Client: What surface does the binder cover on this tyrosine-type recombinase/integrase from Mycobacteroides abscessus?

Target: MTDEELGRILRVRMWKRTRAMALLATLQGLRVHEIAKVKGEHFDLIARTMIVRGKGNVTKVLPLHPLVVEIAYQMPRKGHWFPSKNGGHVRRESVSHTLGQVFTRAGVQGAGHRLRHWYCTALLEAGVDLRTTQELARHASIQSTQIYTQVKNERRAEGIERLQLPIGRAPIPSLILTDGDAA

Starting 65-residue minibinder: NEEEREEKMDFLSDLIMDRFEDIFIEAGLPEDEYEKLPAELASKLAEKFAEEGKLDEALEFFKSL

The two are predicted to dock like this:
């Protein structure tokens, strides 16, 4: 997804429920099934973090984007952000449909997963390394993240130029690094 | 079965609610006054489709919108 397409999507008028879904996908990289399950208890607005359960019940702690913190103050502090009539949470297919309607109103083709694709690309373009991006995106494999690493050769050269050798005065750097870096 | 029927009603209600939100935004209705009405109307319509035995037909229609 291009920045121009995202700009059209973000200018669509949305009520709070729909906007919360869009921001979670765009700025936190959540999948539709993760969005559907969001509860107020998942957020620590003082620490500016949230928890997300992925596949296999693996829990991840994500830092919050400032705009997500702002919407979180408008959402329930306890219970589901997106409740269903049946006393649980909204279905993932309903989240997908809600985001798809935003795409339709924006005149942008595709579905809500393109927001998460933008999130991964934007992290890499902001200088976040591939492994950190994989962790933030909660990809099962590095290959899933690597589809977003098509960067110009200039950016690759700039990355290599940023390398600084950790060659202090210690004759055996591993001994120093083991003690000093273990915190 | 009853669980499947309730899941279809719930999904249909969400699809209809998205349409009502769009309509209310286009009509310029303020969110702070009307925010709960799309869900209430959508729930009533989904229940009526279920009573008339039209859940599958309604799901196909609202998915296509």
């Amino acid at each position: 997804m291009t920045d121009e397409e995202l700009g059209r999507i973000l200018r669509v008028r949305m009520w709070k429920r729909t906007r919360a879904m869009a921001l979670l996908a765009t700025l936190q990289g959540l999948r539709v099934h993760e969005i559907a399950k969001v509860k107020g208890e998942h957020f620590d607005l003082i620490a500016r973090t949230m928890i997300v359960r992925g596949k296999g019940n693996v829990t991840k702690v994500l830092p919050l984007h400032p705009l997500v913190v702002e919407i979180a103050y408008q959402m329930p502090r306890k219970g589901h952000w997106f409740p269903s009539k049946n006393g649980g949470h909204v279905r993932r297919e309903s989240v997908s449909h809600t985001l798809g309607q935003v795409f339709t109103r924006a005149g942008v083709q595709g579905a809500g997963h393109r927001l998460r694709h933008w999130y991964c690309t934007a992290l890499l373009e902001a200088g976040v390394d591939l492994r950190t991006t994989q962790e933030l995106a909660r990809h099962a494999s590095i290959q899933s993240t690597q589809i977003y690493t098509q960067v110009k050769n200039e950016r690759r050269a700039e990355g290599i130029e940023r390398l600084q050798l950790p060659i202090g005065r210690a004759p055996i750097p591993s001994l120093i690094l083991t003690d000093g870096d273990a915190a | 079965n009853e669980e499947e029927r309730e899941e279809k009603m719930d999904f249909l209600s969400d699809l209809i609610m998205d349409r009502f939100e769009d309509i209310f935004i286009e009509a310029g209705l303020p969110e702070d006054e009307y925010e709960k009405l799309p869900a209430e109307l959508a729930s009533k319509l989904a229940e009526k489709f279920a009573e008339e035995g039209k859940l599958d037909e309604a799901l196909e229609f609202f998915k296509s919108l």

Consultant: A largely basic patch of helices and loops. The binder's first helix runs across target R91, E93, S94, H97, T98 and R105, and reaches the exposed loop residue W15. All structures and outcomes here are computed, not measured.

Client: If I introduce M17L, does predicted binding go down?

Consultant: No, it goes up. In the first helix, methionine only grazes target R17, whereas leucine packs against both R17 and W15, probably a snugger hydrophobic fit. Binder D18 and E21 also gain salt bridges to R17, although I25 loses some packing. This variant becomes the incumbent.

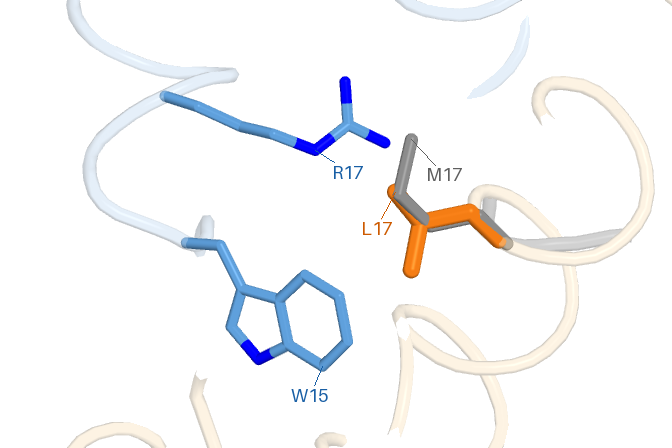
M17L beside target W15 and R17, with the old side chain gray, the new one orange and target residues blue. Only one of the repeated predictions is pictured each time, with dashes for its possible hydrogen bonds; the description keeps to bonds found in a majority of the models.

Client: Is L17F expected to keep, gain or lose binding?

Consultant: Likely to lose it. Phenylalanine touches target R17 but not W15, and binder E21 loses its bridge to R17. The rigid ring seems to fit less well, so leucine stays.

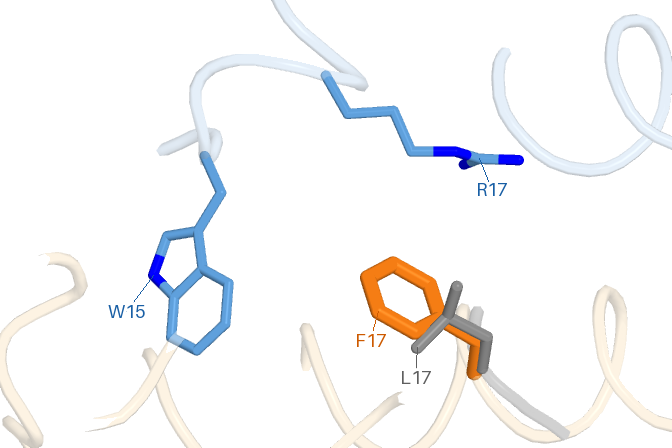
L17F with target W15 and R17.

Client: Classify the predicted effect of L15V: enhancing, neutral or detrimental?

Consultant: Neutral. Both side chains rest on target H97, so a smaller hydrophobic group appears sufficient. The incumbent stands.

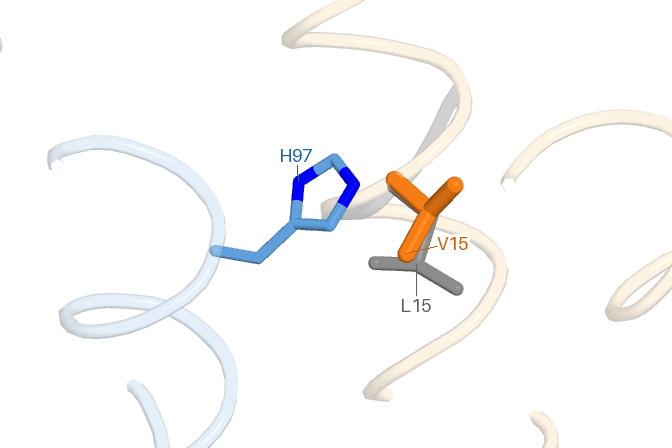
L15V with target H97.

Client: Is F11T predicted to harm or help the complex?

Consultant: To harm it greatly, leaving no reliable pose. Binder F11 lies against target R91, E93 and S94, and a small polar threonine probably cannot cover that area. F11 stays.

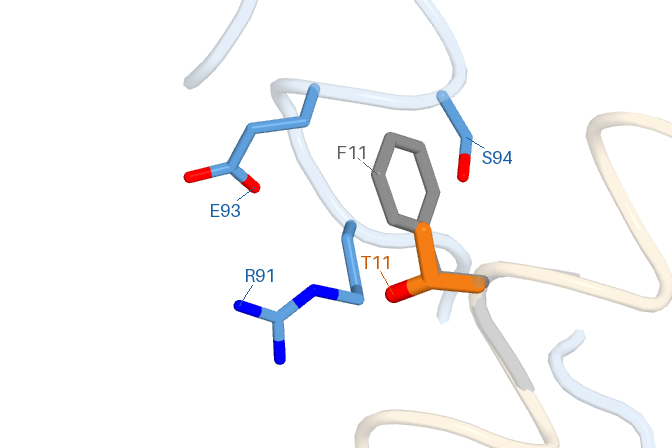
F11T superimposed on the incumbent's pose, with target R91, E93 and S94.

Client: With F11R+I25V, does modelled binding drop?

Consultant: Yes, steeply, and the binder cannot be placed confidently. Arginine puts positive charge where the ring met target R91, while valine shortens a side chain that touched R13 and R105. Either could be responsible, and neither is kept.

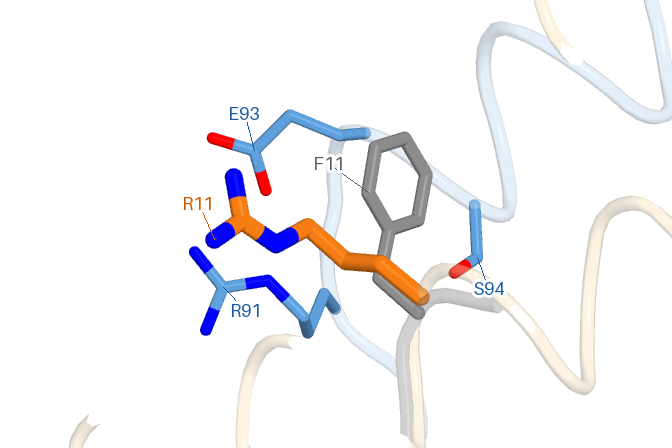
F11R superimposed on the incumbent's pose, with target R91, E93 and S94.

Client: What is the expectation for E35A+K63M?

Consultant: A large loss of predicted binding, with no dependable pose. Binder E35, in a loop, has no steady target contact, and K63, in the third helix, only brushes H97. The contacts don't explain this result, and the pair is discarded.

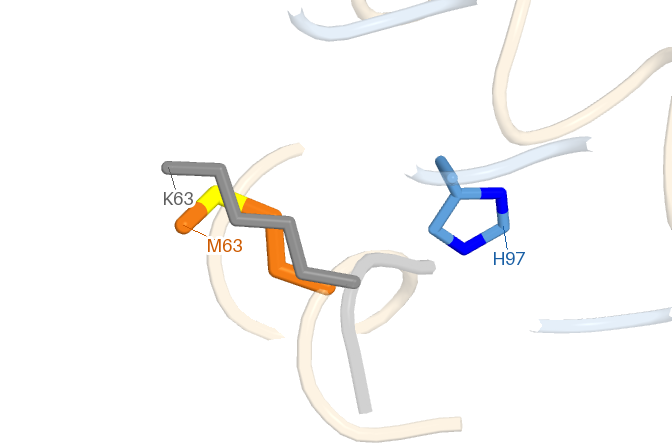
K63M superimposed on the incumbent's pose, with target H97.

Client: How would you classify D14N+D22R?

Consultant: Strongly enhancing, by prediction. Asparagine 14 still packs on target S94, but hydrogen-bonds to R17 where aspartate bonded to S94. Arginine 22 replaces a salt bridge to R105 with packing against it. Evidently a basic surface need not be met with acids everywhere, though neither mutation can be credited alone. This is the new incumbent.

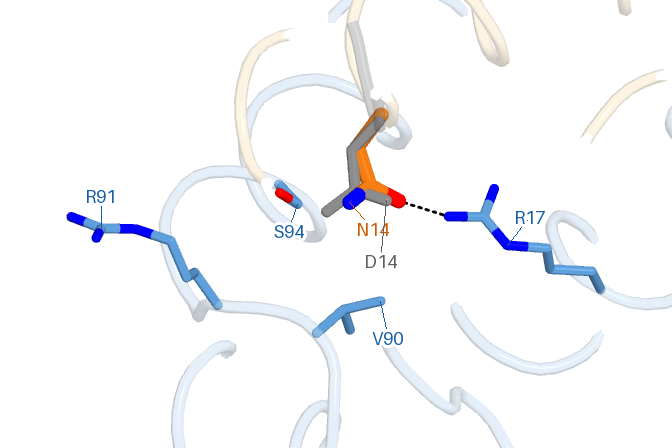
D14N with target R17, V90, R91 and S94.

Client: Is E21D harmful or helpful in the model?

Consultant: Very harmful, with no trustworthy pose. Binder E21 hydrogen-bonds to target T18 and the W15 backbone, packs on both residues and forms a salt bridge with R105. Aspartate has the same charge but is one carbon shorter, so reach probably matters. E21 stays.

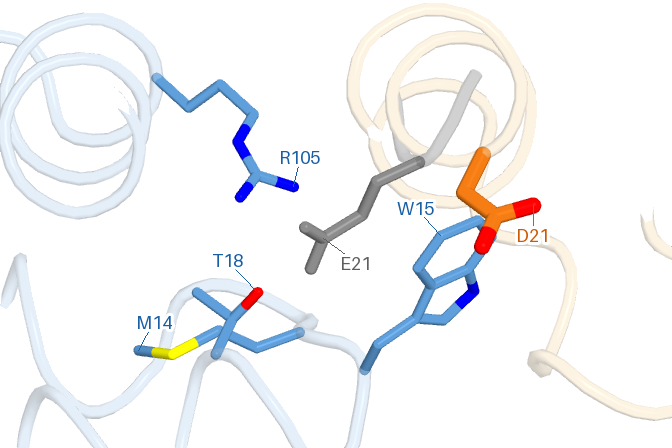
E21D superimposed on the incumbent's pose, with target M14, W15, T18 and R105.

Client: If I make E31Q, does predicted binding fall?

Consultant: No, it holds steady. This loop residue still touches target W15 but gives up its packing and backbone hydrogen bond with K16, which therefore look dispensable. The incumbent is unchanged.

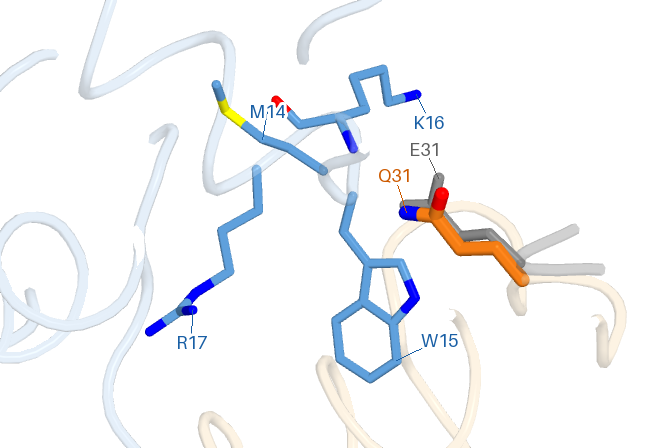
E31Q with target M14, W15, K16 and R17.

Client: Should I expect F24A+S43N to keep, gain or lose binding?

Consultant: It is predicted to lose binding. Alanine still touches target W15, with much less surface than the ring offered, and binder E31 shifts from W15 and K16 to R13. Position 43, in the second helix, meets K85 either way. Poorer coverage of W15 is a plausible but untested cause. The pair is set aside.

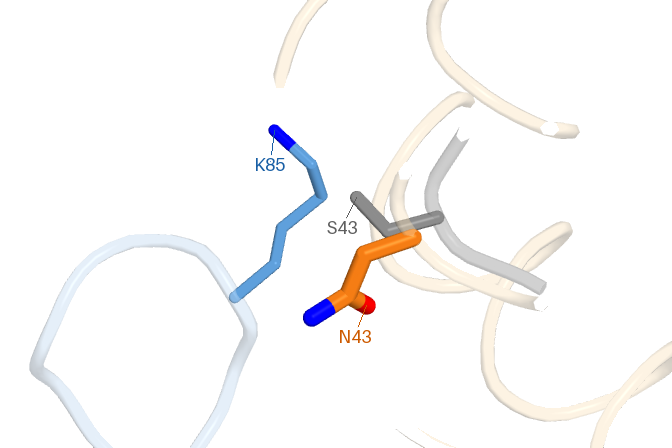
S43N with target K85.

Client: Where does F24M fall: enhancing, neutral or detrimental?

Consultant: Neutral in the prediction. Methionine also packs on target W15, suggesting that hydrophobic bulk can stand in for an aromatic ring. The incumbent keeps F24.

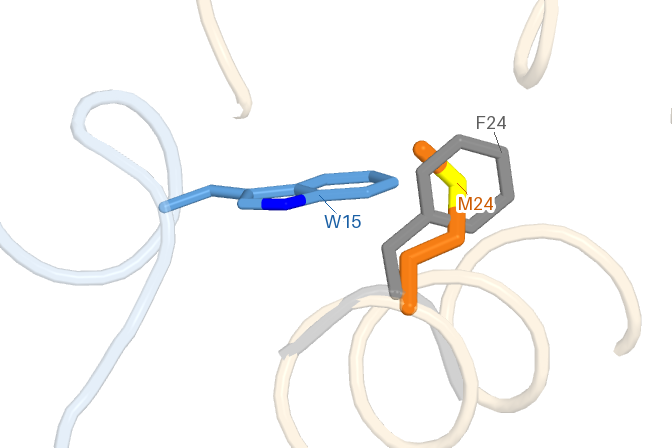
F24M with target W15.

Client: Does E21W+E31Q harm or help the modelled complex?

Consultant: It harms it severely, and no convincing pose emerges. E31Q alone is neutral, which points to E21W. A bulky indole presumably cannot reproduce glutamate's bonds to target W15, T18 and R105. Neither mutation is adopted.

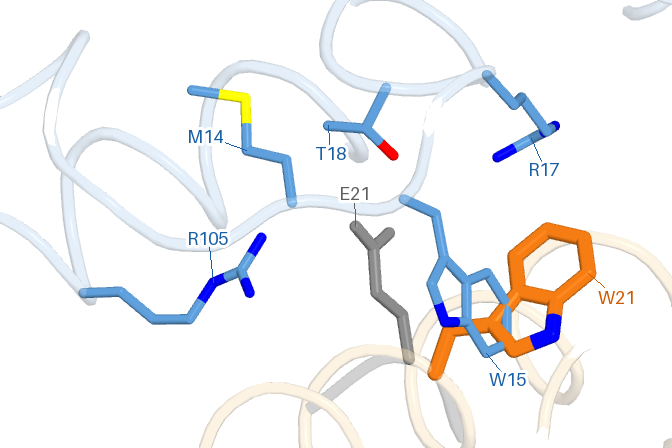
E21W superimposed on the incumbent's pose, with target M14, W15, R17, T18 and R105.

Client: Does F11T+F24I lower predicted binding?

Consultant: Yes, sharply. Phenylalanine 11 packed on target E93 and S94, but threonine only skims R91 and S94. Isoleucine 24 hardly reaches W15. F11T is already damaging alone, so the share due to F24I is unclear. Both rings stay.

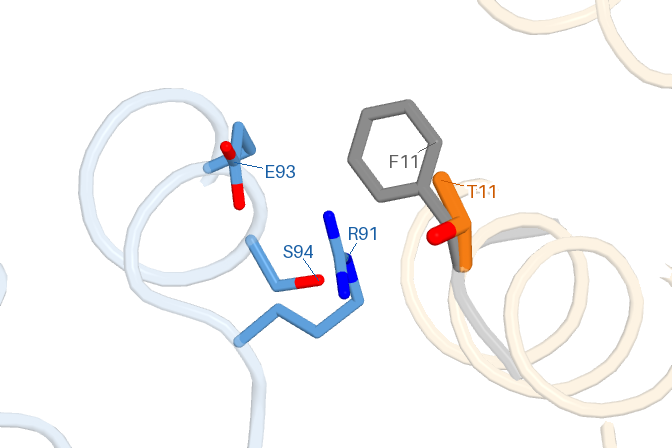
F11T with target R91, E93 and S94.

Client: What do you expect of E7D+S43N?

Consultant: A likely gain in binding. The shorter aspartate loses the salt bridge to target R91, only grazing it and N86, while asparagine 43 maintains contact with K85. Binder E6 gains a backbone hydrogen bond to N86, and D10 packs on S84 and bonds to the K85 backbone. Closer seating on this loop may explain the gain, though the two mutations' contributions are unresolved. The variant becomes the incumbent.

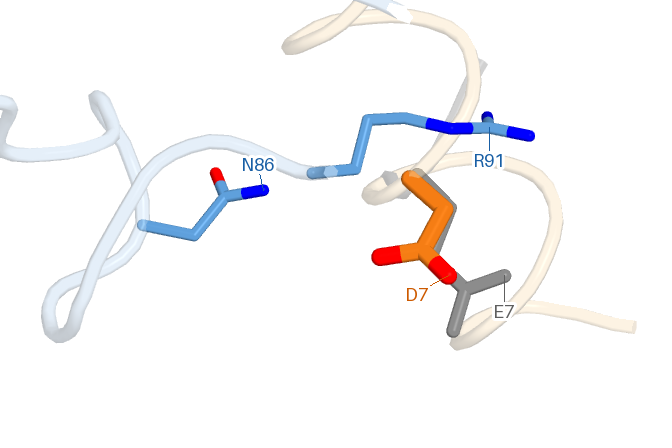
E7D with target N86 and R91.

Client: How does the prediction classify F49Y?

Consultant: As neutral. Neither ring at this second-helix position steadily contacts the target, so the added hydroxyl has no obvious partner there. F49 stays.

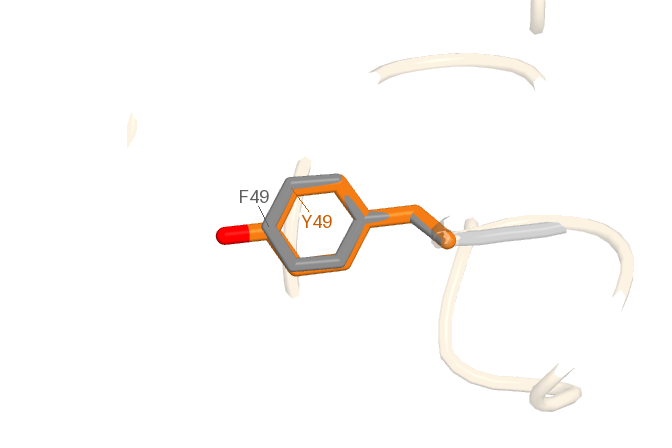
F49Y, with no target residue close enough to draw.

Client: Is L15V+A39W expected to be harmful or helpful?

Consultant: Harmful. Valine retains contact with target H97, and tryptophan reaches from the second helix to R17, where alanine had no steady contact. However, binder D10 loses S84 and F11 loses R91. L15V was neutral on an earlier incumbent, so the bulky tryptophan may be displacing the binder. The pair is dropped.

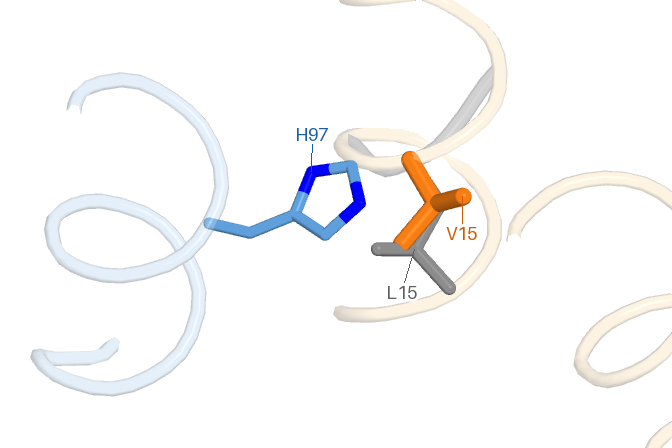
L15V with target H97.

Client: Which design comes out best?

Consultant: The one carrying E7D+D14N+M17L+D22R+S43N. Its interface is confidently modelled, and its predicted binding is far better than at the start.

Final sequence: NEEEREDKMDFLSNLILDRFERIFIEAGLPEDEYEKLPAELANKLAEKFAEEGKLDEALEFFKSL

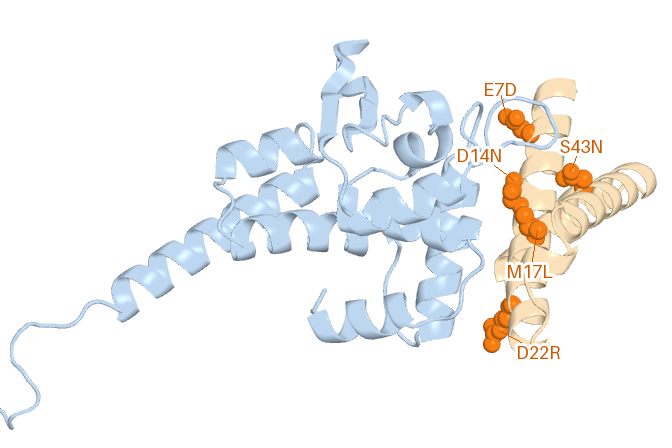
The final complex, with the target pale blue, the binder pale orange and side chains that differ from the start as orange spheres.

Client: What does this target want from a binder?

Consultant: The predictions favor an interface carried by the first helix. They favor phenylalanine at 11 against target R91, E93 and S94, and a full-length glutamate at 21 reaching W15, T18 and R105. Around target W15, they prefer leucine at 17 and a sizable hydrophobic residue, phenylalanine or methionine, at 24. Binder D18 bonds to R17, H97 and T98, though it is never varied. N14 with R22, and D7 with N43, are favored as pairs, while positions 15, 31 and 49 tolerate conservative changes.

The predictions argue against threonine at 11, a shorter or bulkier residue at 21, phenylalanine at 17, and probably alanine at 24 or tryptophan at 39. Even E35 and K63, with little target contact, are best not changed together.